# Mutating a minibinder against a DUF1566 domain-containing protein

The target is a DUF1566 domain-containing protein.

Target sequence: MSILATTFNTLPALGAPLEGGTFAGLITLPNGTHNAVALLPIRGKGLTWQQACEWARQHGGALPTRLMVALLFANIRDQLQPGWHWTADEQYAPYAWSCQFGNGYQDYSNKSFACSAVAVRLIPLSRCTPKKRDQHG

Starting binder: DEKLEAAKEAVRIFISDFKEQKKHVGGEERELFAALKRQKLVEMVNENFGYSEEEAIEILKMVS

Predicted complex (target, then binder):
């Protein structure tokens, strides 16, 4: 039996701690893999898109995708500040997508403008072989 | 004022972007699109330069 079923059943409630952040729910990536999304506690302000991407990486995460900002807004809105927040998703140059956490709207704008940012960590729901638990370090 | 001139240039970029993006908006949705983009303009000007909503509208008038 895969670890996916076991890990799925042990996920915390929405808004509860997970992997250094706050559990915001599950997503399916375009490649078909499933991930838990944890919102990290760090907040960015006044960042261009490129600055926001690097900022998120420096804090051990990544900018949320458009799907992930929708998930954050739907599931843990009380943990979000209003204002436009960058996503990882680009339109064609020079635009990238952002989400207004006050109302959930998404729009794209010039990457040179400053927005706020949050960072997420993706935790794969991966299969675990049904072998025994690892007993060594 | 360097800040004001930078804000004017950012607004010119925003207007150019708006005109290009508008080409892809259907006639029934254009009023909503324009309203949303006006709101985003005000928020961009505030976040990037610290101007109020009223000041952002005045800057928009200056470059329009």
């Amino acid at each position: 039996m895969s670890i996916l079923a076991t890990t799925f059943n042990t996920l915390p409630a929405l808004g509860a701690p997970l992997e250094g952040g706050t559990f915001a729910g599950l997503i399916t990536l375009p490649n078909g893999t499933h991930n838990a999304v944890a919102l990290l506690p760090i907040r960015g302000k006044g960042l261009t898109w490129q600055q926001a991407c690097e900022w998120a990486r420096q804090h051990g995460g990544a900018l949320p995708t458009r799907l992930m900002v929708a998930l954050l807004f739907a599931n843990i809105r009380d943990q979000l500040q209003p204002g436009w927040h960058w996503t990882a998703d680009e339109q064609y140059a020079p635009y990238a997508w952002s989400c207004q956490f006050g109302n959930g709207y998404q729009d794209y704008s010039n990457k040179s403008f400053a927005c706020s940012a949050v960072a997420v960590r993706l935790i794969p729901l991966s299969r675990c072989t049904p072998k025994k638990r690892d007993q060594h370090g | 004022d360097e800040k004001l001139e930078a804000a004017k240039e950012a607004v010119r970029i925003f207007i150019s972007d708006f005109k290009e993006q508008k080409k892809h908006v259907g006639g029934e949705e254009r009023e909503l699109f324009a309203a949303l983009k006006r709101q985003k303009l005000v928020e961009m000007v505030n976040e990037n330069f610290g101007y109020s909503e009223e000041e952002a509208i005045e800057i928009l008038k200056m470059v329009s």

The structures and binding effects here are computed estimates that experiments would have to confirm.

## Trial 1

Mutating the binder from I to V at position 13 and R to Y at position 38 makes predicted affinity rise sharply. V13 rests against target F113, as I13 did, and neither residue at 38 has a steady target contact. Elsewhere, binder H24 gains packing against target Y92, and binder M44 against target W84. This trial alone cannot divide the credit. Both mutations carry forward into the parent, meaning the best design so far.

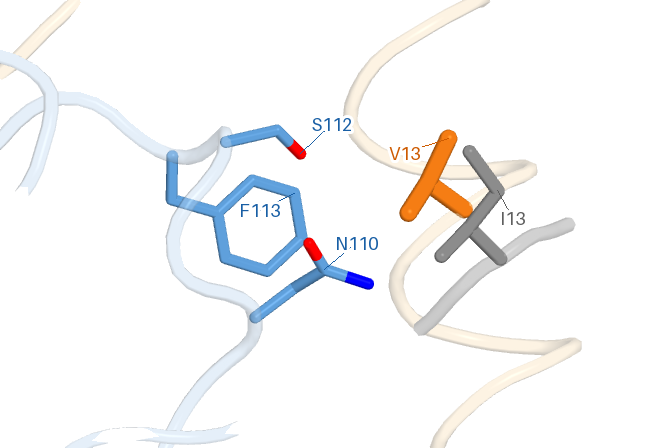
I to V at position 13 near target N110, S112 and F113, with the old side chain gray, the new one orange and target residues blue. Each close-up shows one of several predicted models, with close polar atoms joined by dashes; only those that persist from model to model count as bonds in the text.

## Trial 2

With H to W at position 24 and E to F at position 47, predicted affinity falls steeply. In the parent, H24 touches target Y92, while E47 lies against target G83 and hydrogen-bonds to target Q100 and the W84 backbone. The variant has no reliable modelled pose. Phenylalanine cannot make those bonds, though tryptophan's bulk may also matter. Neither mutation is kept.

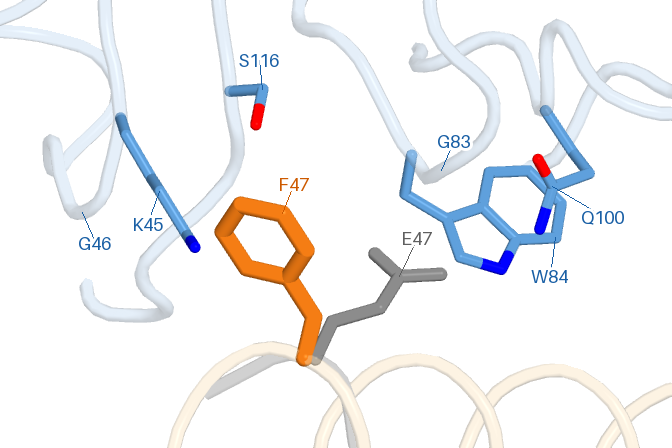
E to F at position 47, overlaid on the parent's pose near target G83, W84 and Q100.

## Trial 3

E to S at position 29 plus N to Q at position 48 is predicted to weaken binding greatly, so the parent stays. Position 29 has no stable contact either way. Like N48, Q48 touches target A114 and hydrogen-bonds to its backbone. Binder M44 does lose its packing against target W84, which suggests an indirect effect.

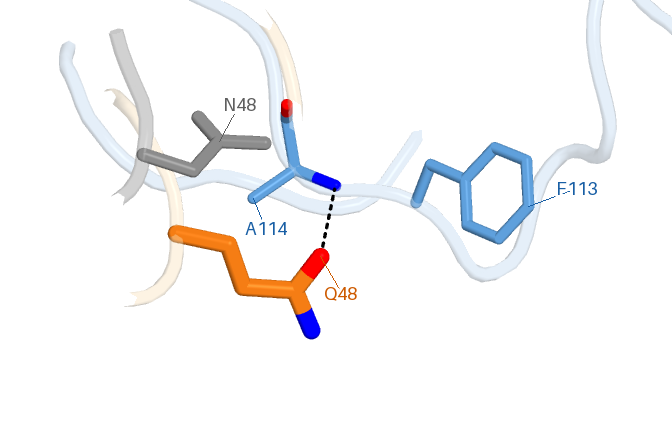
N to Q at position 48, beside target F113 and A114.

## Trial 4

The variant with F to E at position 14 and Q to M at position 21 badly underperforms in silico and is dropped. The parent sets F14 against target F113, and Q21 against target Y95 and Y108, but the variant cannot be placed with confidence. Replacing an aromatic contact with a charge is plausibly costly, although methionine may contribute.

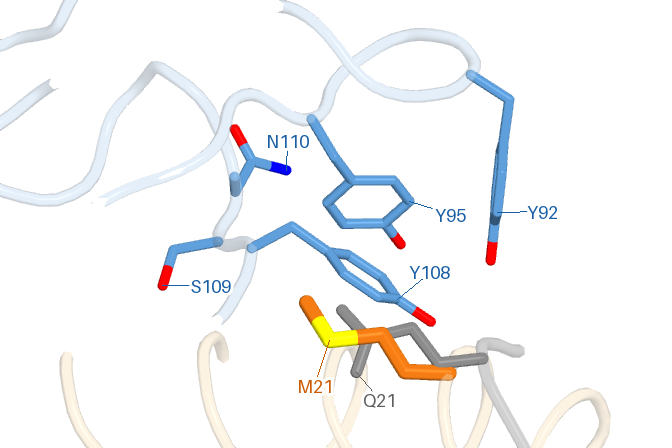
Q to M at position 21, near target Y92, Y95 and Y108.

## Trial 5

Changing L to F at position 36 and K to G at position 37 is predicted to be very harmful. The parent's L36 meets target Y105, and its K37 forms a salt bridge with target D107 and a hydrogen bond to the target's Y108 backbone. No dependable pose emerges for the variant, which is discarded. Glycine removes the charge and may loosen helix 2, while phenylalanine may crowd its site.

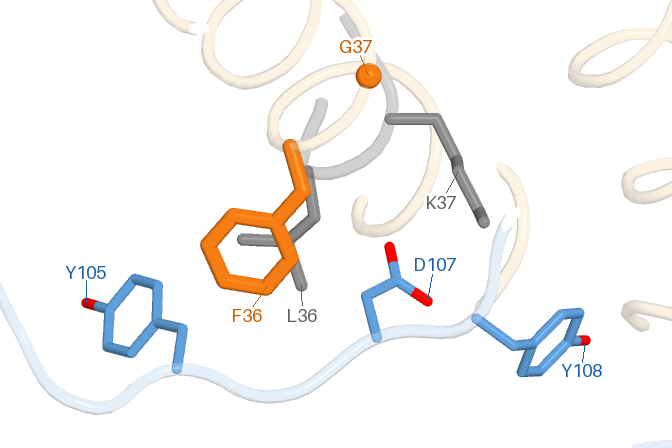
L to F at position 36 and K to G at position 37, with target Y105, D107 and Y108.

## Trial 6

Reverting V to I at position 13 leaves predicted affinity about the same. Both side chains touch target F113, and isoleucine also reaches target N110 without evident benefit. This variant differs from the starting binder only by Y38, so the first trial's gain appears to come from that tyrosine, though no direct contact explains it. The parent keeps V13 and Y38.

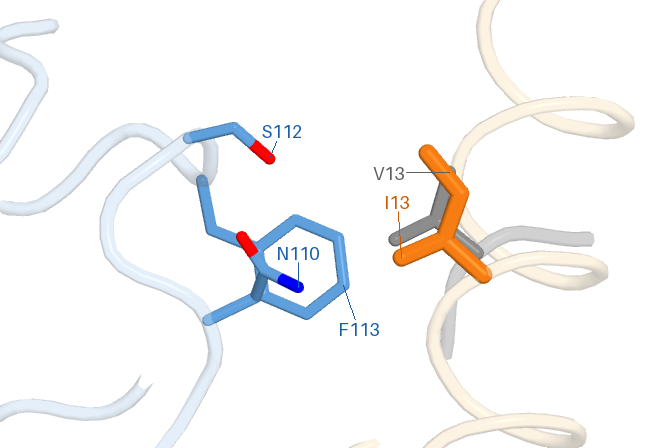
V to I at position 13, near target N110, S112 and F113.

## Trial 7

Q to L at position 21 with L to R at position 36 brings a large decrease in predicted affinity. L21 still meets target Y95 and Y108, and R36 still meets target Y105, but binder H24 loses contact with target Y92. Keeping the same neighbours apparently isn't enough when polarity changes. Either mutation could be responsible, and neither is retained.

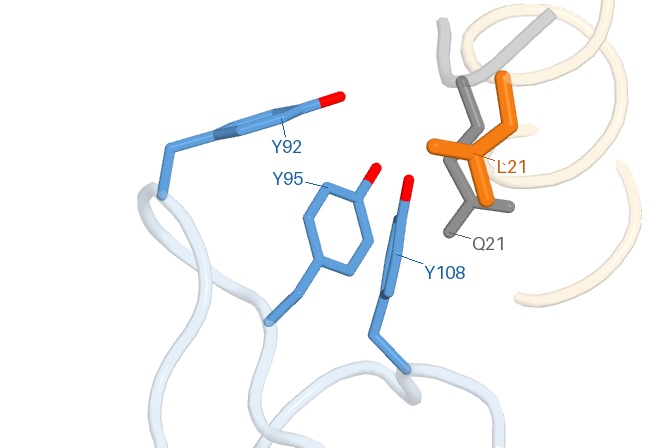
Q to L at position 21, with target Y92, Y95 and Y108.

## Trial 8

On its own, K to A at position 22 is predicted to weaken binding substantially. Neither residue steadily touches the target, yet binder K40 loses its hydrogen bond to target S98, and binder M44 its packing against target W84. The lysine may help position the helices, but the contacts don't show how. K22 stays.

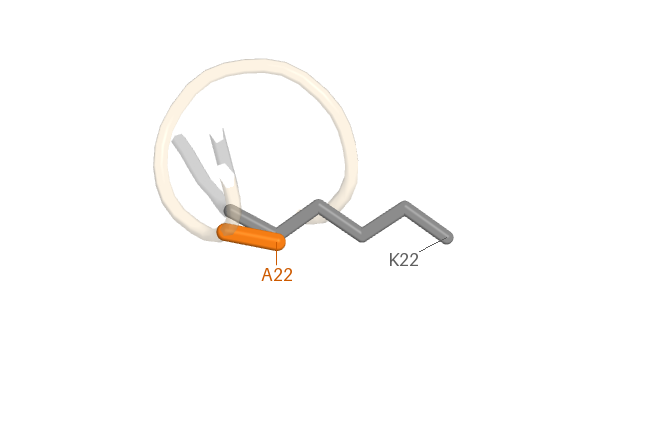
K to A at position 22, with no target residue close enough to draw.

## Trial 9

When E to N at position 29 joins A to L at position 56, predicted affinity falls far below the parent's. Neither position holds a target contact before or after, and binder E43 even gains packing against target Q100. The contacts don't explain this result, and the parent is unchanged.

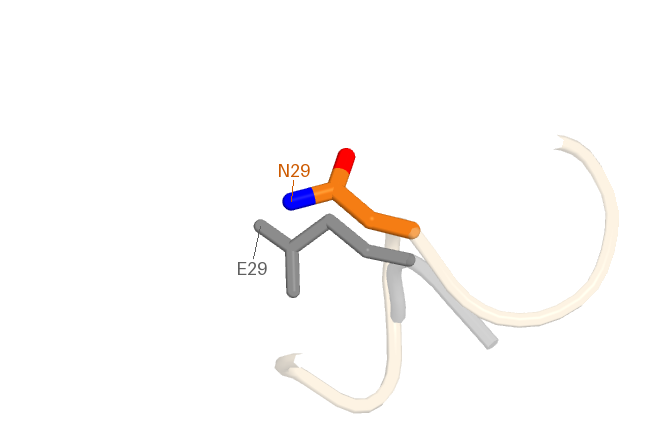
E to N at position 29, with no target residue within drawing distance.

## Trial 10

Combining Q to M at position 21 with H to L at position 24 is predicted to be highly harmful. In the parent, these residues lie against target Y95, Y108 and Y92. The variant's placement is uncertain, and it is set aside. Tyrosines offer hydroxyl groups as well as rings, so this patch may prefer polar partners, although neither mutation is isolated.

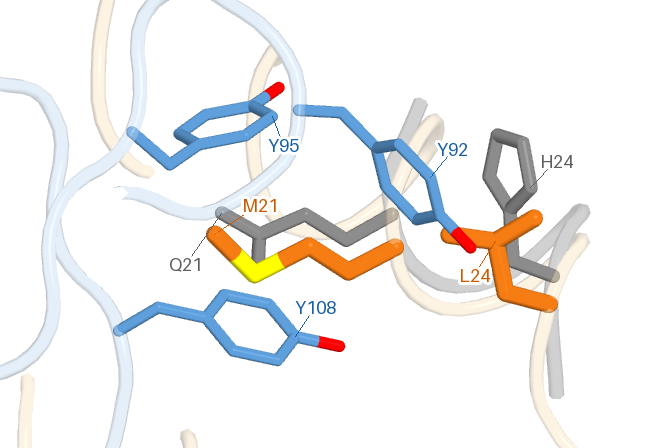
Q to M at position 21 and H to L at position 24, near target Y92, Y95 and Y108.

## Trial 11

After K to Y at position 40, predicted affinity decreases sharply. Binder K40 lies against target W84 and D107, forms a salt bridge with that aspartate, and hydrogen-bonds to target S98 and S109. The tyrosine variant yields no trustworthy pose. A rigid, neutral ring probably cannot replace a flexible chain with a charged tip here, and K40 remains.

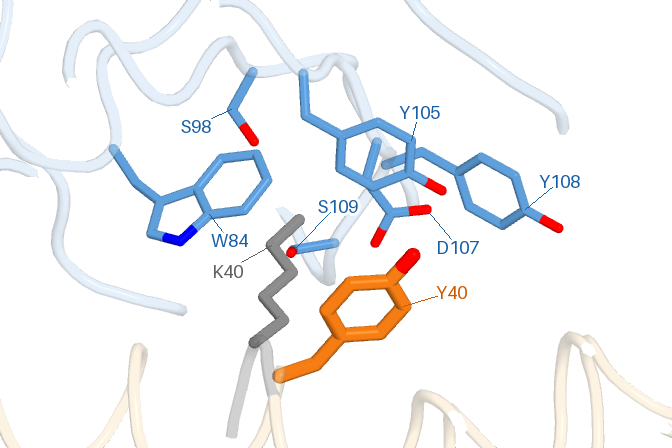
K to Y at position 40, overlaid on the parent's pose among target W84, S98, D107 and S109.

## Trial 12

E to L at position 43 underperforms the parent in silico by a wide margin and is rejected. Binder E43 hydrogen-bonds to target W84 and Q100, whereas the variant has no convincing bound arrangement. Leucine's side chain cannot accept hydrogen bonds, which is the likely problem.

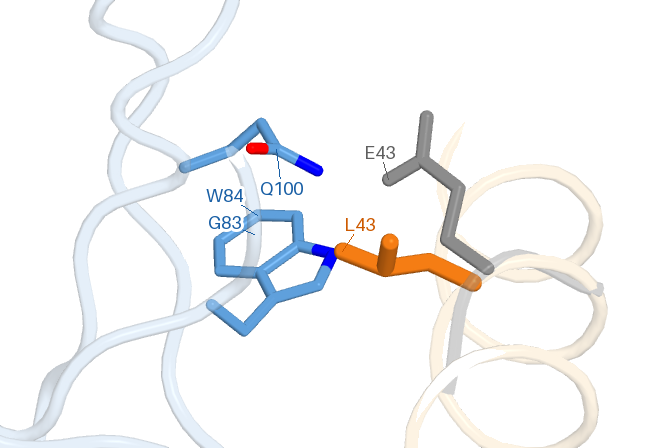
E to L at position 43, overlaid on the parent's pose beside target G83, W84 and Q100.

## Trial 13

Together, E to S at position 20 and E to Q at position 43 are predicted to weaken binding considerably. Position 20 loses a glancing contact with target Y95. Q43 rests against target W84 but lacks glutamate's hydrogen bonds, the binder shifts, and its H24 leaves target Y92. This hints that a carboxylate matters at 43, though S20 may share the blame. Neither carries forward.

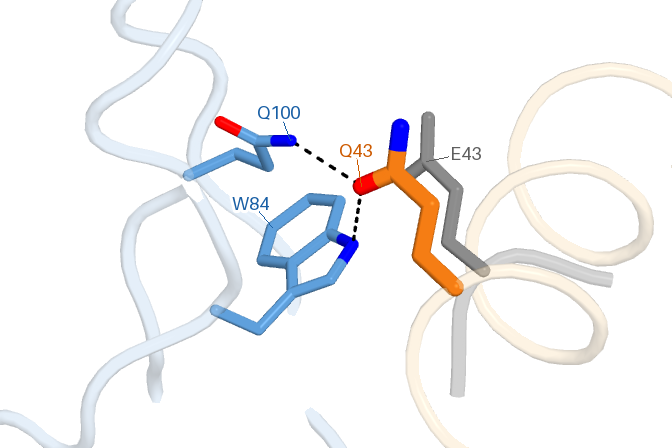
E to Q at position 43, with target W84 and Q100.

## Trial 14

For Q to T at position 21 and E to V at position 47, predicted affinity falls heavily, and the parent stands. No pose is clear enough to show new contacts. Valine cannot reproduce binder E47's hydrogen bonds to target W84 and Q100, and threonine may be too short for target Y95 and Y108. Both are also beta-branched, which helices tend to disfavor.

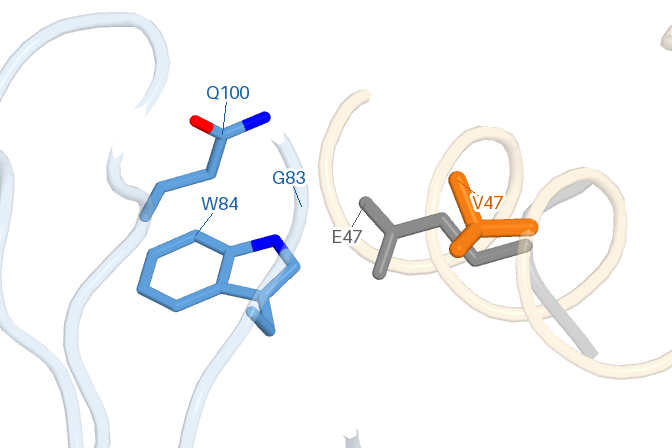
E to V at position 47, near target G83, W84 and Q100.

## Trial 15

Pairing K to A at position 40 with E to D at position 43 is predicted to be severely harmful. D43 preserves the hydrogen bonds to target W84 and Q100. A40 still touches target W84 but loses lysine's salt bridge and hydrogen bonds, and binder M44 comes off that tryptophan. The missing lysine seems the likelier cause, but aspartate is untested alone. Both mutations are dropped.

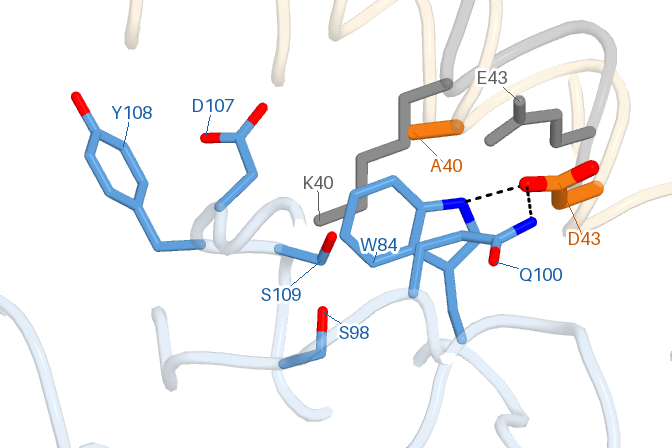
K to A at position 40 and E to D at position 43, with target W84, Q100 and D107.

## Trial 16

A binder carrying D to V at position 17 and H to E at position 24 greatly underperforms in silico and is not kept. The parent's D17 touches target Y95 and N110, hydrogen-bonding to the latter, while its H24 meets target Y92. The variant's pose is unresolved, so the loss of either the polar bond or the ring contact could be responsible.

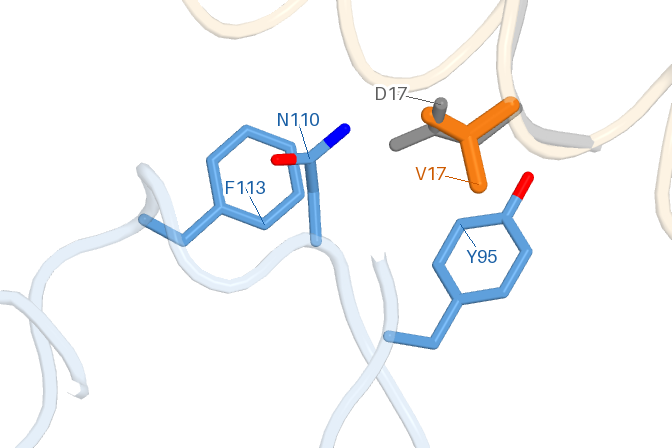
D to V at position 17, overlaid on the parent's pose near target Y95, N110 and F113.

## Trial 17

With A to F at position 10, predicted affinity increases. Alanine only grazes target F113, whereas phenylalanine packs against it, probably extending the hydrophobic patch formed by binder V13 and F14. Binder H24 also gains a hydrogen bond to target Y92. The improvement comes despite lost hydrogen bonds from binder K37 to the target's Y108 backbone and from binder K40 to target S98. F10 is kept.

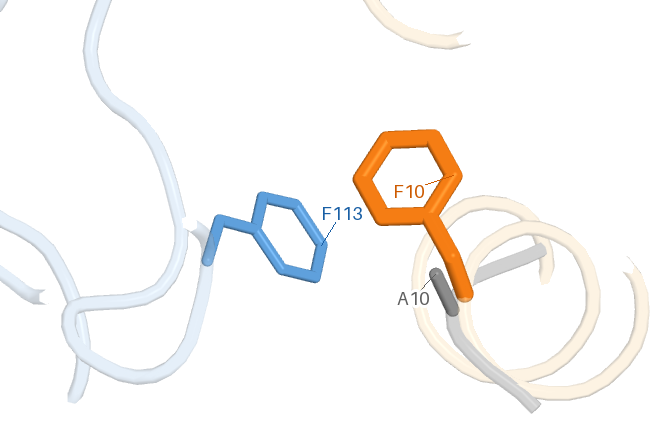
A to F at position 10, beside target F113.

## The final design and what the target wants

The best design carries F10, V13 and Y38, and far outperforms the starting binder in silico.

Final sequence: DEKLEAAKEFVRVFISDFKEQKKHVGGEERELFAALKYQKLVEMVNENFGYSEEEAIEILKMVS

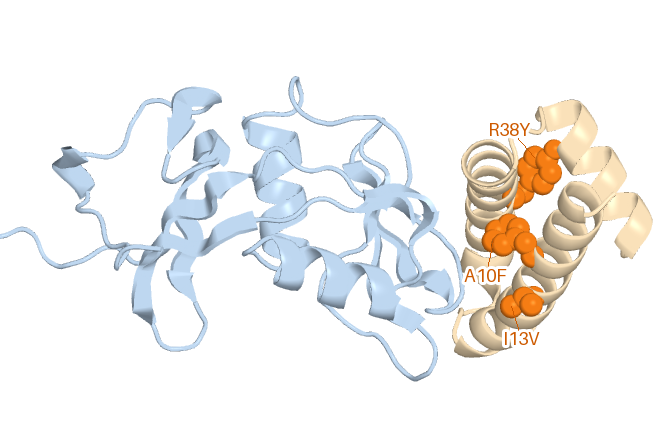
The final complex, with the target pale blue, the binder pale orange and side chains that differ from the start as orange spheres.

The predictions favor hydrophobic side chains around target F113: binder F10, F14, M44 and either V or I at 13. Along the target's Y92, Y95, Y108 and N110, they favor keeping the binder's polar D17, Q21 and H24, though that evidence comes from paired mutations.

On binder helix 2, the clearest predicted preferences are lysine at 40, facing target D107, and glutamate at 43, hydrogen-bonding to target W84 and Q100. Binder L36 covers target Y105, binder K37 adds positive charge at target D107, and binder E47 and N48 hydrogen-bond to the target's backbone.

The predictions argue against swapping these charged and hydrogen-bonding residues for hydrophobic or very small ones. They also favor binder Y38 and K22, so avoid assuming that a position without a target contact is free to change.